The target is a HigA family antidote protein from bacteria, the antitoxin half of a toxin-antitoxin pair. All statements here about structure and binding come from computational prediction; nothing has been measured.

The target sequence is: MHRFPGNFAIKVHPGDVLREMLDEIHLSQAELARHLNVDPSKINEICRRKRGISAEMAVLLGRAFNVSPGTWLNLQKNWELSQVKPSVAKRTKPLAILAGRG

The site poses a mixed chemical problem. One part is greasy: the target's Phe4, Phe8 and Ile10 lie in a loop near its start, and Met21, Val67, Thr71 and Trp72 form a second, largely apolar patch. Between them runs a helix bearing acidic residues, Asp16, Glu20 and Glu24. A binder must cover the greasy surfaces while coping with the negative charge.

The first parent sequence is an 83-residue minibinder: ESVEEKIERLKKMLKIEQKAAMKQLAKDTGIPLKEIEEAMKDVRAELDKRLEEAVRENPGIEDGDVLDALMKAFKAELIKFAQ

Here is the predicted structure of the unmutated complex.
């Protein structure tokens, strides 16, 4: 990879961050799931990047880690945007009726 | 929310954002995450102190204003480390 250009966008899956947080405090995925009263498979799938963070999960994780739900949702949003192919945006133009002839 | 509760909450939010940034750097450069975390340890401590000072000086400061400023500083230090 070419060396860093001096600015970077954070695009990692929120599950990557959750795994690191759990490792740091020595809490297992099963223990977290019990604390949140959710199926352990949901936590496992998030940590394996197979499931995103829903609004409900963001609230639960926010309470557990004493942060706003937006902290987790912003990570999810950035990941989701990073997965959209650039060609998708090129297929659509601004609505001419809203501003004038583009 | 008391000043101390706000500081605690914002530190937790900053920590999560910093973890995400370090994970991204590790992915982009191949540098082990543990190495990045160790290199940033003193920077993180300094930014925590700046967070405390900012909130105590202005208890009404917007979460985004302080977090964005501290994350800008943190990203700059990550870039310097990686160069």
């Amino acid at each position: 990879m070419h060396r860093f250009p001096g600015n970077f966008a954070i695009k990692v899956h929120p599950g990557d961050v959750l795994r690191e947080m759990l490792d740091e405090i020595h809490l297992s995925q099963a223990e977290l799931a019990r604390h949140l009263n959710v199926d352990p498979s949901k936590i496992n799938e998030i940590c394996r990047r197979k499931r995103g963070i829903s609004a409900e999960m963001a609230v639960l994780l926010g309470r557990a880690f004493n942060v706003s739900p937006g902290t987790w949702l912003n990570l999810q949003k950035n990941w989701e945007l990073s997965q959209v192919k650039p060609s998708v945006a090129k297929r659509t133009k601004p609505l001419a009726i809203l501003a004038g002839r583009g | 929310e008391s000043v101390e509760e706000k500081i605690e909450r914002l530190k937790k939010m900053l920590k999560i954002e910093q973890k995400a940034a370090m994970k991204q750097l590790a992915k982009d450069t191949g540098i082990p995450l543990k190495e990045i975390e160790e290199a940033m340890k003193d920077v993180r401590a300094e930014l925590d102190k700046r967070l405390e000072e900012a909130v105590r000086e202005n208890p009404g400061i917007e979460d985004g204003d302080v977090l964005d400023a501290l994350m800008k500083a943190f990203k700059a230090e990550l870039i310097k480390f990686a160069q």

It is modelled with three helices. Helix 1 supplies most of the contacts: Ile16 sits on the target's Met21, Val67, Thr71 and Trp72, while Lys15, Lys19 and Lys23 form salt bridges with its glutamates. Gln24 hydrogen-bonds to the backbone of the target's Lys11 and Val12. In helix 3, Lys75, Leu78 and Ile79 cover the Phe8 region. Each round below tests a mutation on the parent sequence, which changes only when a mutation is carried forward.

## Round 1: M71I

Swap in M71I and the binder is predicted to end up a weaker binder, so the parent sequence stays as it is. Met71 is in helix 3, where it makes only marginal contact with the target's Ile10. Ile71 makes no lasting contact at all. Both side chains are apolar, so the likely issue is shape: isoleucine is branched and reaches less far than methionine. The lost contact is so slight that it explains the result only in part.

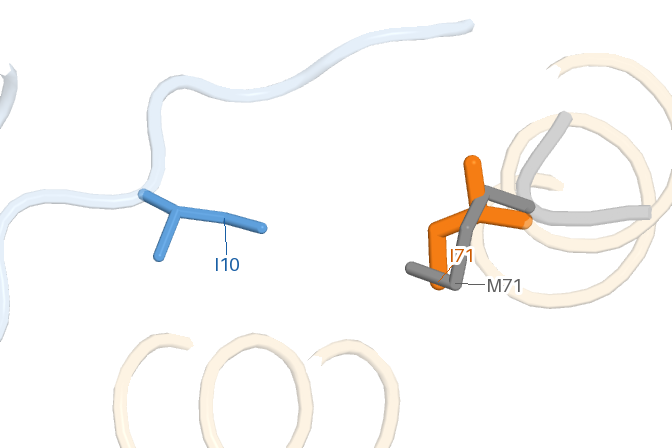
M71I, with the old side chain in gray, the new one in orange and the target's Ile10 in blue. These views use one predicted model apiece and draw its polar contacts as dashes; a bond that most other predictions lack is treated as absent in the text.

## Round 2: K19Q

For this binder, K19Q is predicted to hinder binding severely, and it is not kept. Lys19, in the middle of helix 1, lies against the target's Val17 and Glu20 and forms a salt bridge with Glu24. With Gln19 the model no longer places the binder reliably, so there are no new contacts to read. Glutamine is polar but uncharged; perhaps it offers this site neither a charge partner nor a greasy surface.

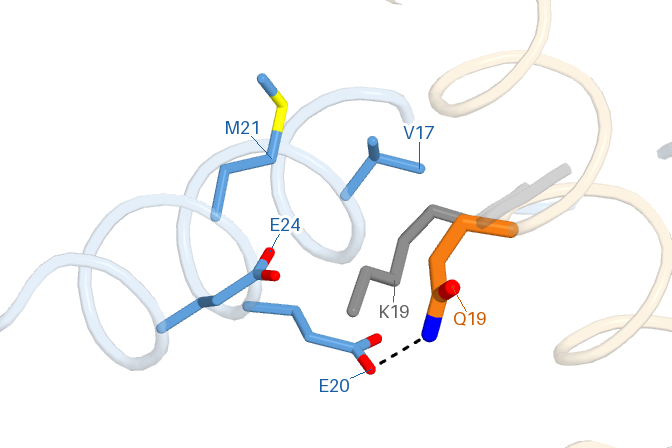
K19Q beside the target's Val17, Glu20, Met21 and Glu24.

## Round 3: K19H

K19H seems to diminish affinity greatly, according to the prediction, and the parent sequence is unchanged. The starting point is the same Lys19, with its packing on the target's Val17 and Glu20 and its salt bridge to Glu24. His19 also leaves the binder without a dependable predicted placement. Histidine is polar and mostly uncharged at neutral pH, so it may fall short in much the same way as glutamine.

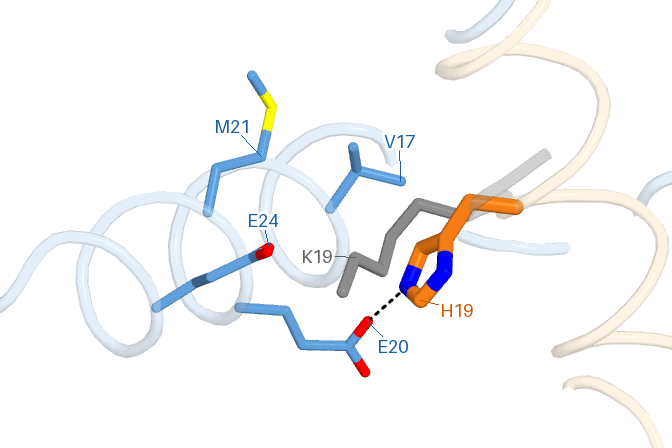
K19H beside the target's Val17, Glu20, Met21 and Glu24.

## Round 4: K12F

Following K12F, predicted binding to the target is essentially unaltered, and the mutation is not carried forward. Lys12, in helix 1, only grazes the target's Phe65, Asn66 and Val67. Phe12 settles more fully against Met21, Ile25, Phe65 and Val67, and the binder's Lys15 adds packing on Glu24. An aromatic ring suits such apolar neighbors, yet the extra contact brings no predicted gain. The contacts do not say why.

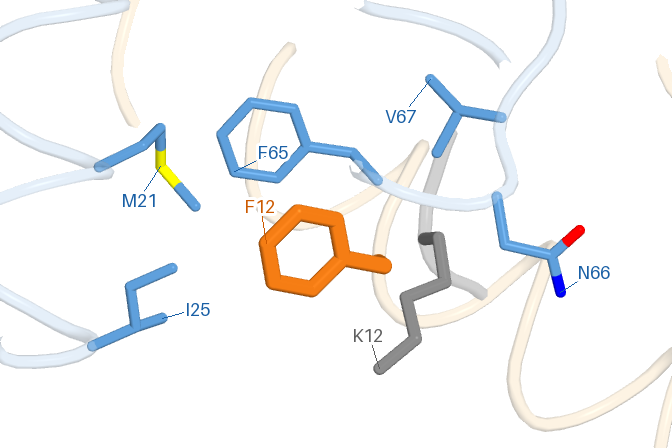
K12F beside the target's Met21, Ile25, Phe65, Asn66 and Val67.

## Round 5: L78V

Swap in L78V and the binder is predicted to bind about as well as the parent sequence, which stays in place. Leu78, in helix 3, packs on the target's Phe8, and Val78 does the same. Nearby, the binder's Ile79 loses its contact with Gly6. Valine is smaller than leucine but just as apolar, which probably suffices to keep Phe8 covered.

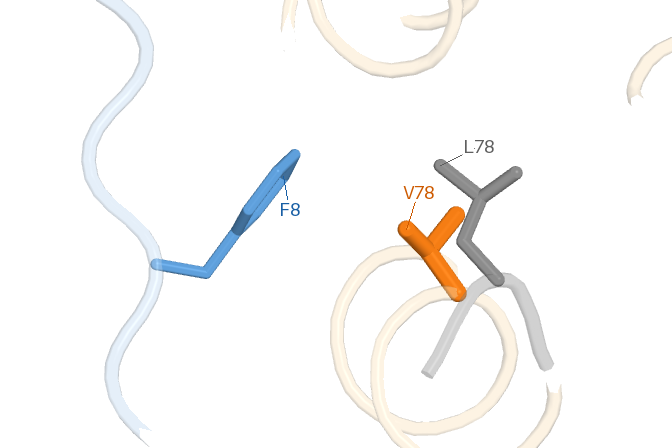
L78V beside the target's Phe8.

## Round 6: A20G

For this binder, A20G is predicted to hinder binding strongly, and it is dropped. Ala20, in helix 1, has only light contact with the target's Ile10, Val12, Val17 and Leu75. With Gly20 the predicted complex loses its definition. Such faint contacts can hardly account for so large a drop. A likelier reason is that glycine, which has no side chain, makes a helix more flexible, and this helix carries most of the interface.

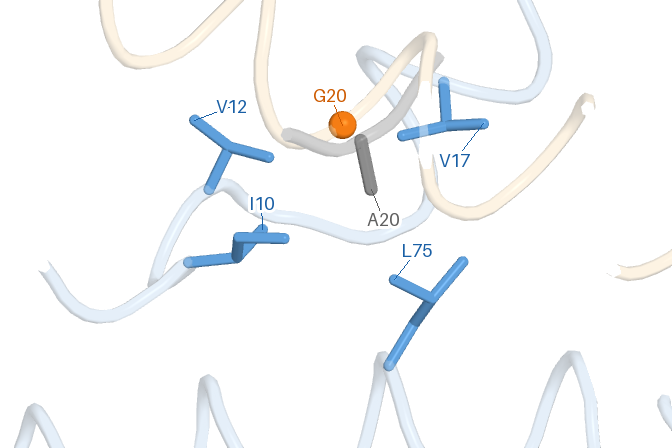
A20G beside the target's Ile10, Val12, Val17 and Leu75.

## Round 7: L78E

L78E seems to diminish affinity by a wide margin in the model, and the parent sequence remains. This is the helix 3 position where leucine covers the target's Phe8. With Glu78, no trustworthy arrangement of the two proteins emerges. The probable reason is polarity: a negatively charged side chain is a poor partner for an apolar aromatic ring, whereas valine at the same position keeps the surface greasy.

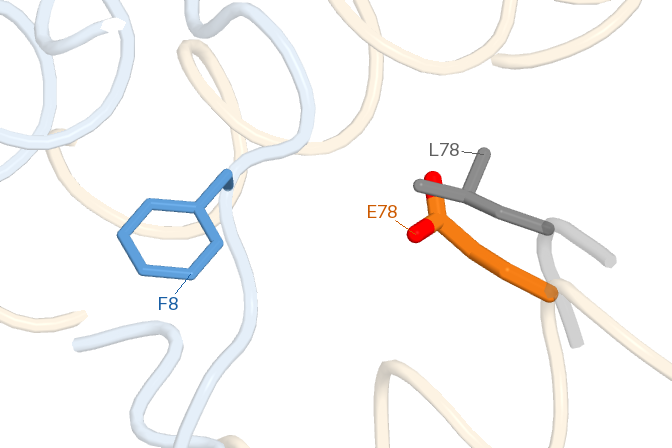
L78E beside the target's Phe8.

## Round 8: D28A

Following D28A, predicted binding to the target is sharply reduced, and the mutation is not kept. Asp28, near the end of helix 1, packs on the target's Phe4. With Ala28 the model cannot settle on how the binder sits. Alanine is smaller and uncharged, so it offers Phe4 less to rest against, but the loss of one contact does not fully explain so large an effect.

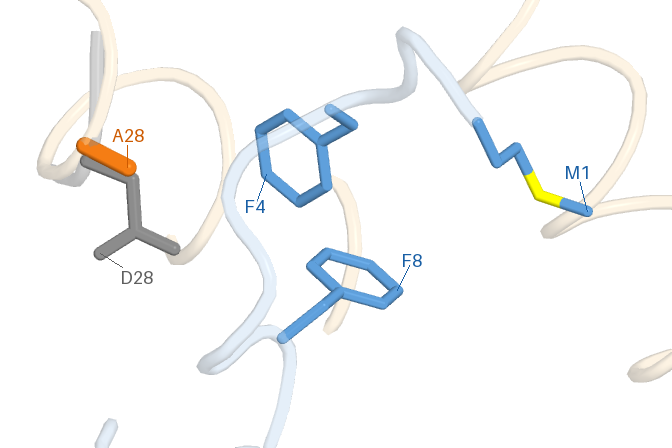
D28A beside the target's Met1, Phe4 and Phe8.

## Round 9: K19R

Swap in K19R and the binder is predicted to end up a much weaker binder; Lys19 stays. Arg19 keeps the positive charge and the salt bridge with the target's Glu24, but loses the packing on Val17 and Glu20. Elsewhere, the binder's Leu33 gives up its contact with Glu20, and its Lys27 and Arg49 bring like charges close together. It appears that charge alone does not satisfy this position, and that the bulkier arginine fits less well against the helix.

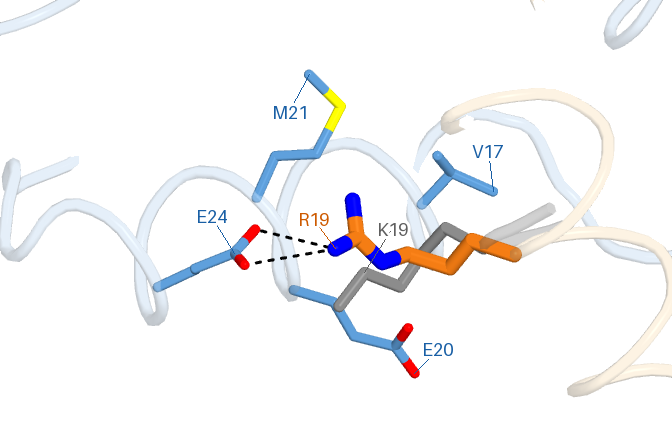
K19R beside the target's Val17, Glu20, Met21 and Glu24.

## Round 10: E8A

For this binder, E8A is predicted to hinder binding, and it is set aside. Glu8, early in helix 1, has no lasting contact with the target, while Ala8 just brushes Asn66. The interface therefore gives no reason for the loss, and the contacts leave this result unexplained.

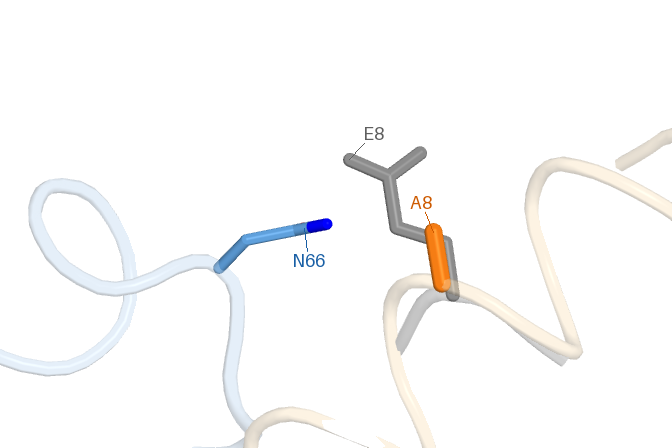
E8A beside the target's Asn66.

## Round 11: K19V

K19V seems to enhance affinity in the prediction, and it is carried forward: the parent sequence now has Val19. The mutation gives up the salt bridge with the target's Glu24, and the binder's Lys23 loses its packing on Glu20. In return, Val19 keeps the contacts with Val17 and Glu20 and adds Met21. The likely reason is that a compact apolar side chain suits Val17 and Met21. That also fits the poor showing of glutamine and histidine, which are polar, and of arginine, which keeps its charge but loses the packing.

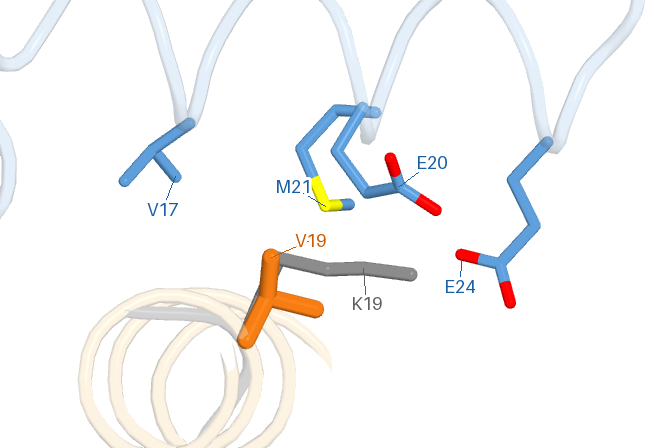
K19V beside the target's Val17, Glu20, Met21 and Glu24.

## Round 12: I16V

Following I16V, predicted binding to the target is about the same, so the parent sequence keeps Ile16. This helix 1 residue packs on the target's Met21, Val67, Thr71 and Trp72. Val16 holds on to Met21 and Thr71 but loses the other two, while the binder's Lys12 picks up Asn66. Valine is slightly smaller and equally apolar, so the remaining greasy contact may be enough.

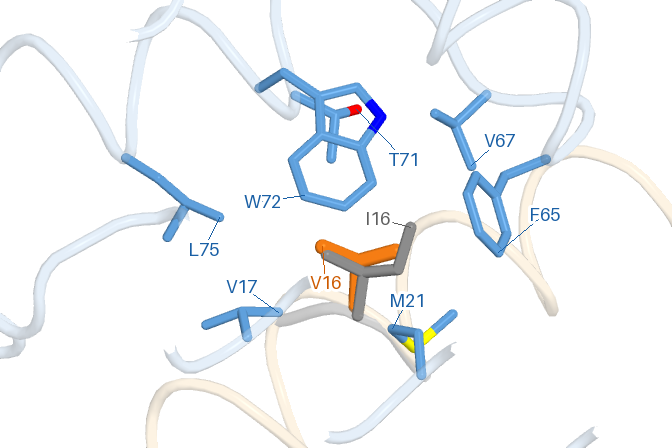
I16V beside the target's Val17, Met21, Phe65, Val67, Thr71, Trp72 and Leu75.

## Round 13: E37K

Swap in E37K and the binder is predicted to end up a stronger binder, so Lys37 joins Val19 in the parent sequence. Glu37, in helix 2, holds its negative charge close to the target's Glu20, and like charges repel. Lys37 packs on Glu20 and forms salt bridges with both Glu20 and Glu24. Reversing the charge most likely turns a repulsion into an attraction.

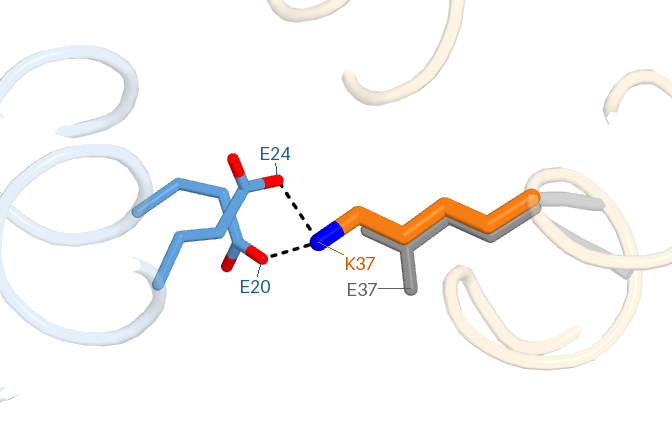
E37K beside the target's Glu20 and Glu24.

## Round 14: K80A

For this binder, K80A is predicted to be binding-neutral, and it is not adopted. Lys80, in helix 3, makes no lasting contact with the target, and neither does Ala80. With no interface role to lose, an unchanged prediction is what one would expect.

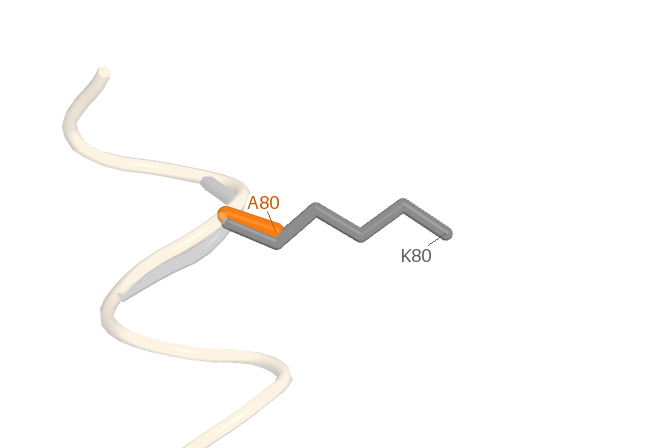
K80A, with no target residue close enough to be drawn.

## Round 15: K23L

K23L seems to enhance affinity in the model, and it is carried forward alongside Val19 and Lys37. In the current parent sequence, Lys23 of helix 1 packs only on the target's Asp16. Leu23 keeps that contact and adds Val17. The gain plausibly comes from matching an apolar side chain to Val17, although a lysine near Asp16 would also have seemed reasonable on charge.

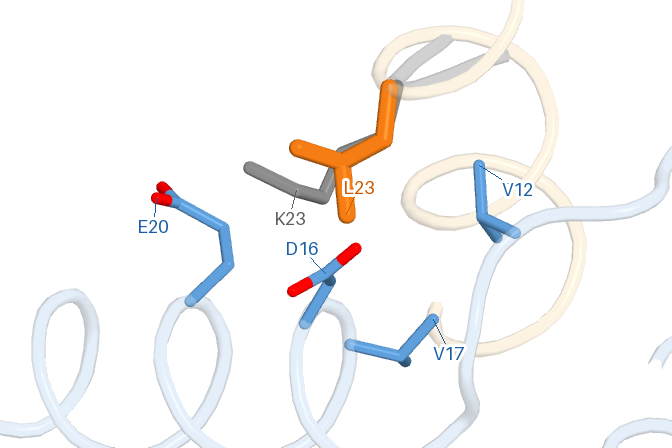
K23L beside the target's Val12, Asp16, Val17 and Glu20.

## Round 16: R9Y

Following R9Y, predicted binding to the target is unaltered, and Arg9 stays. This residue, early in helix 1, only skims the target's Asn66 and Val67. Tyr9 packs on Asn66, Val67 and Ser68 and hydrogen-bonds to the backbone of Ser68, while the binder's Gln24 gains a contact with Lys11. These are more contacts on paper, yet no predicted benefit follows, and the contacts do not show why.

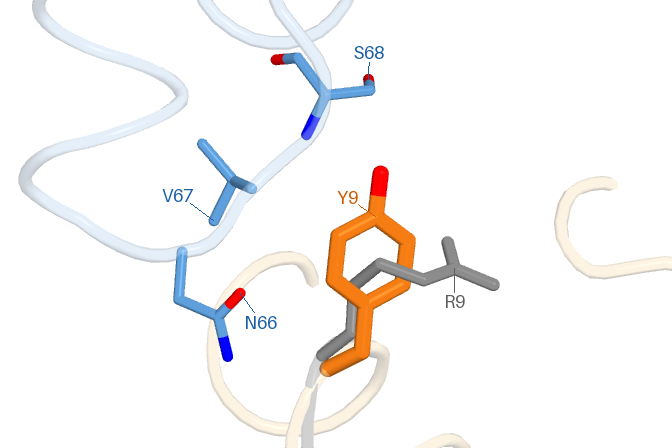
R9Y beside the target's Asn66, Val67 and Ser68.

## The final design

The best design carries K19V/E37K/K23L and is predicted to bind far better than the starting sequence: ESVEEKIERLKKMLKIEQVAAMLQLAKDTGIPLKEIKEAMKDVRAELDKRLEEAVRENPGIEDGDVLDALMKAFKAELIKFAQ

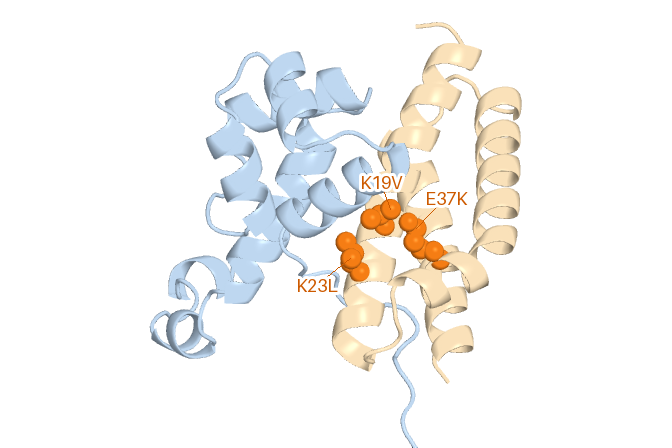
The whole final complex, with the target in pale blue, the binder in pale orange and the side chains changed by K19V/E37K/K23L as orange spheres.

## What this target wants from a binder

The predictions favor a binder whose first helix presents a greasy face to the target. Position 19 wants a compact apolar side chain: valine does better than lysine, while glutamine, histidine and arginine all do much worse. Position 23 favors leucine over lysine, by the target's Val17. Position 16 accepts isoleucine or valine against Met21 and Thr71.

Positive charge pays where it meets the target's acidic residues without displacing useful packing. Lysine at position 37 is the clearest case, facing Glu20 and Glu24, where a glutamate is best avoided. Lys15 also pairs with Glu24 in the final model, though no round tests it.

In helix 3, position 78 should stay apolar over Phe8: leucine and valine serve equally, and glutamate is strongly disfavored. Helix 1 should keep Ala20 rather than glycine, and Asp28 rather than alanine, though the reason for the latter is less certain. Glu8 and Met71 are also better left alone, even though their contacts explain little.

Finally, more contact is not always better binding. Aromatic residues at positions 9 and 12 touch more of the target around Val67 without any predicted gain.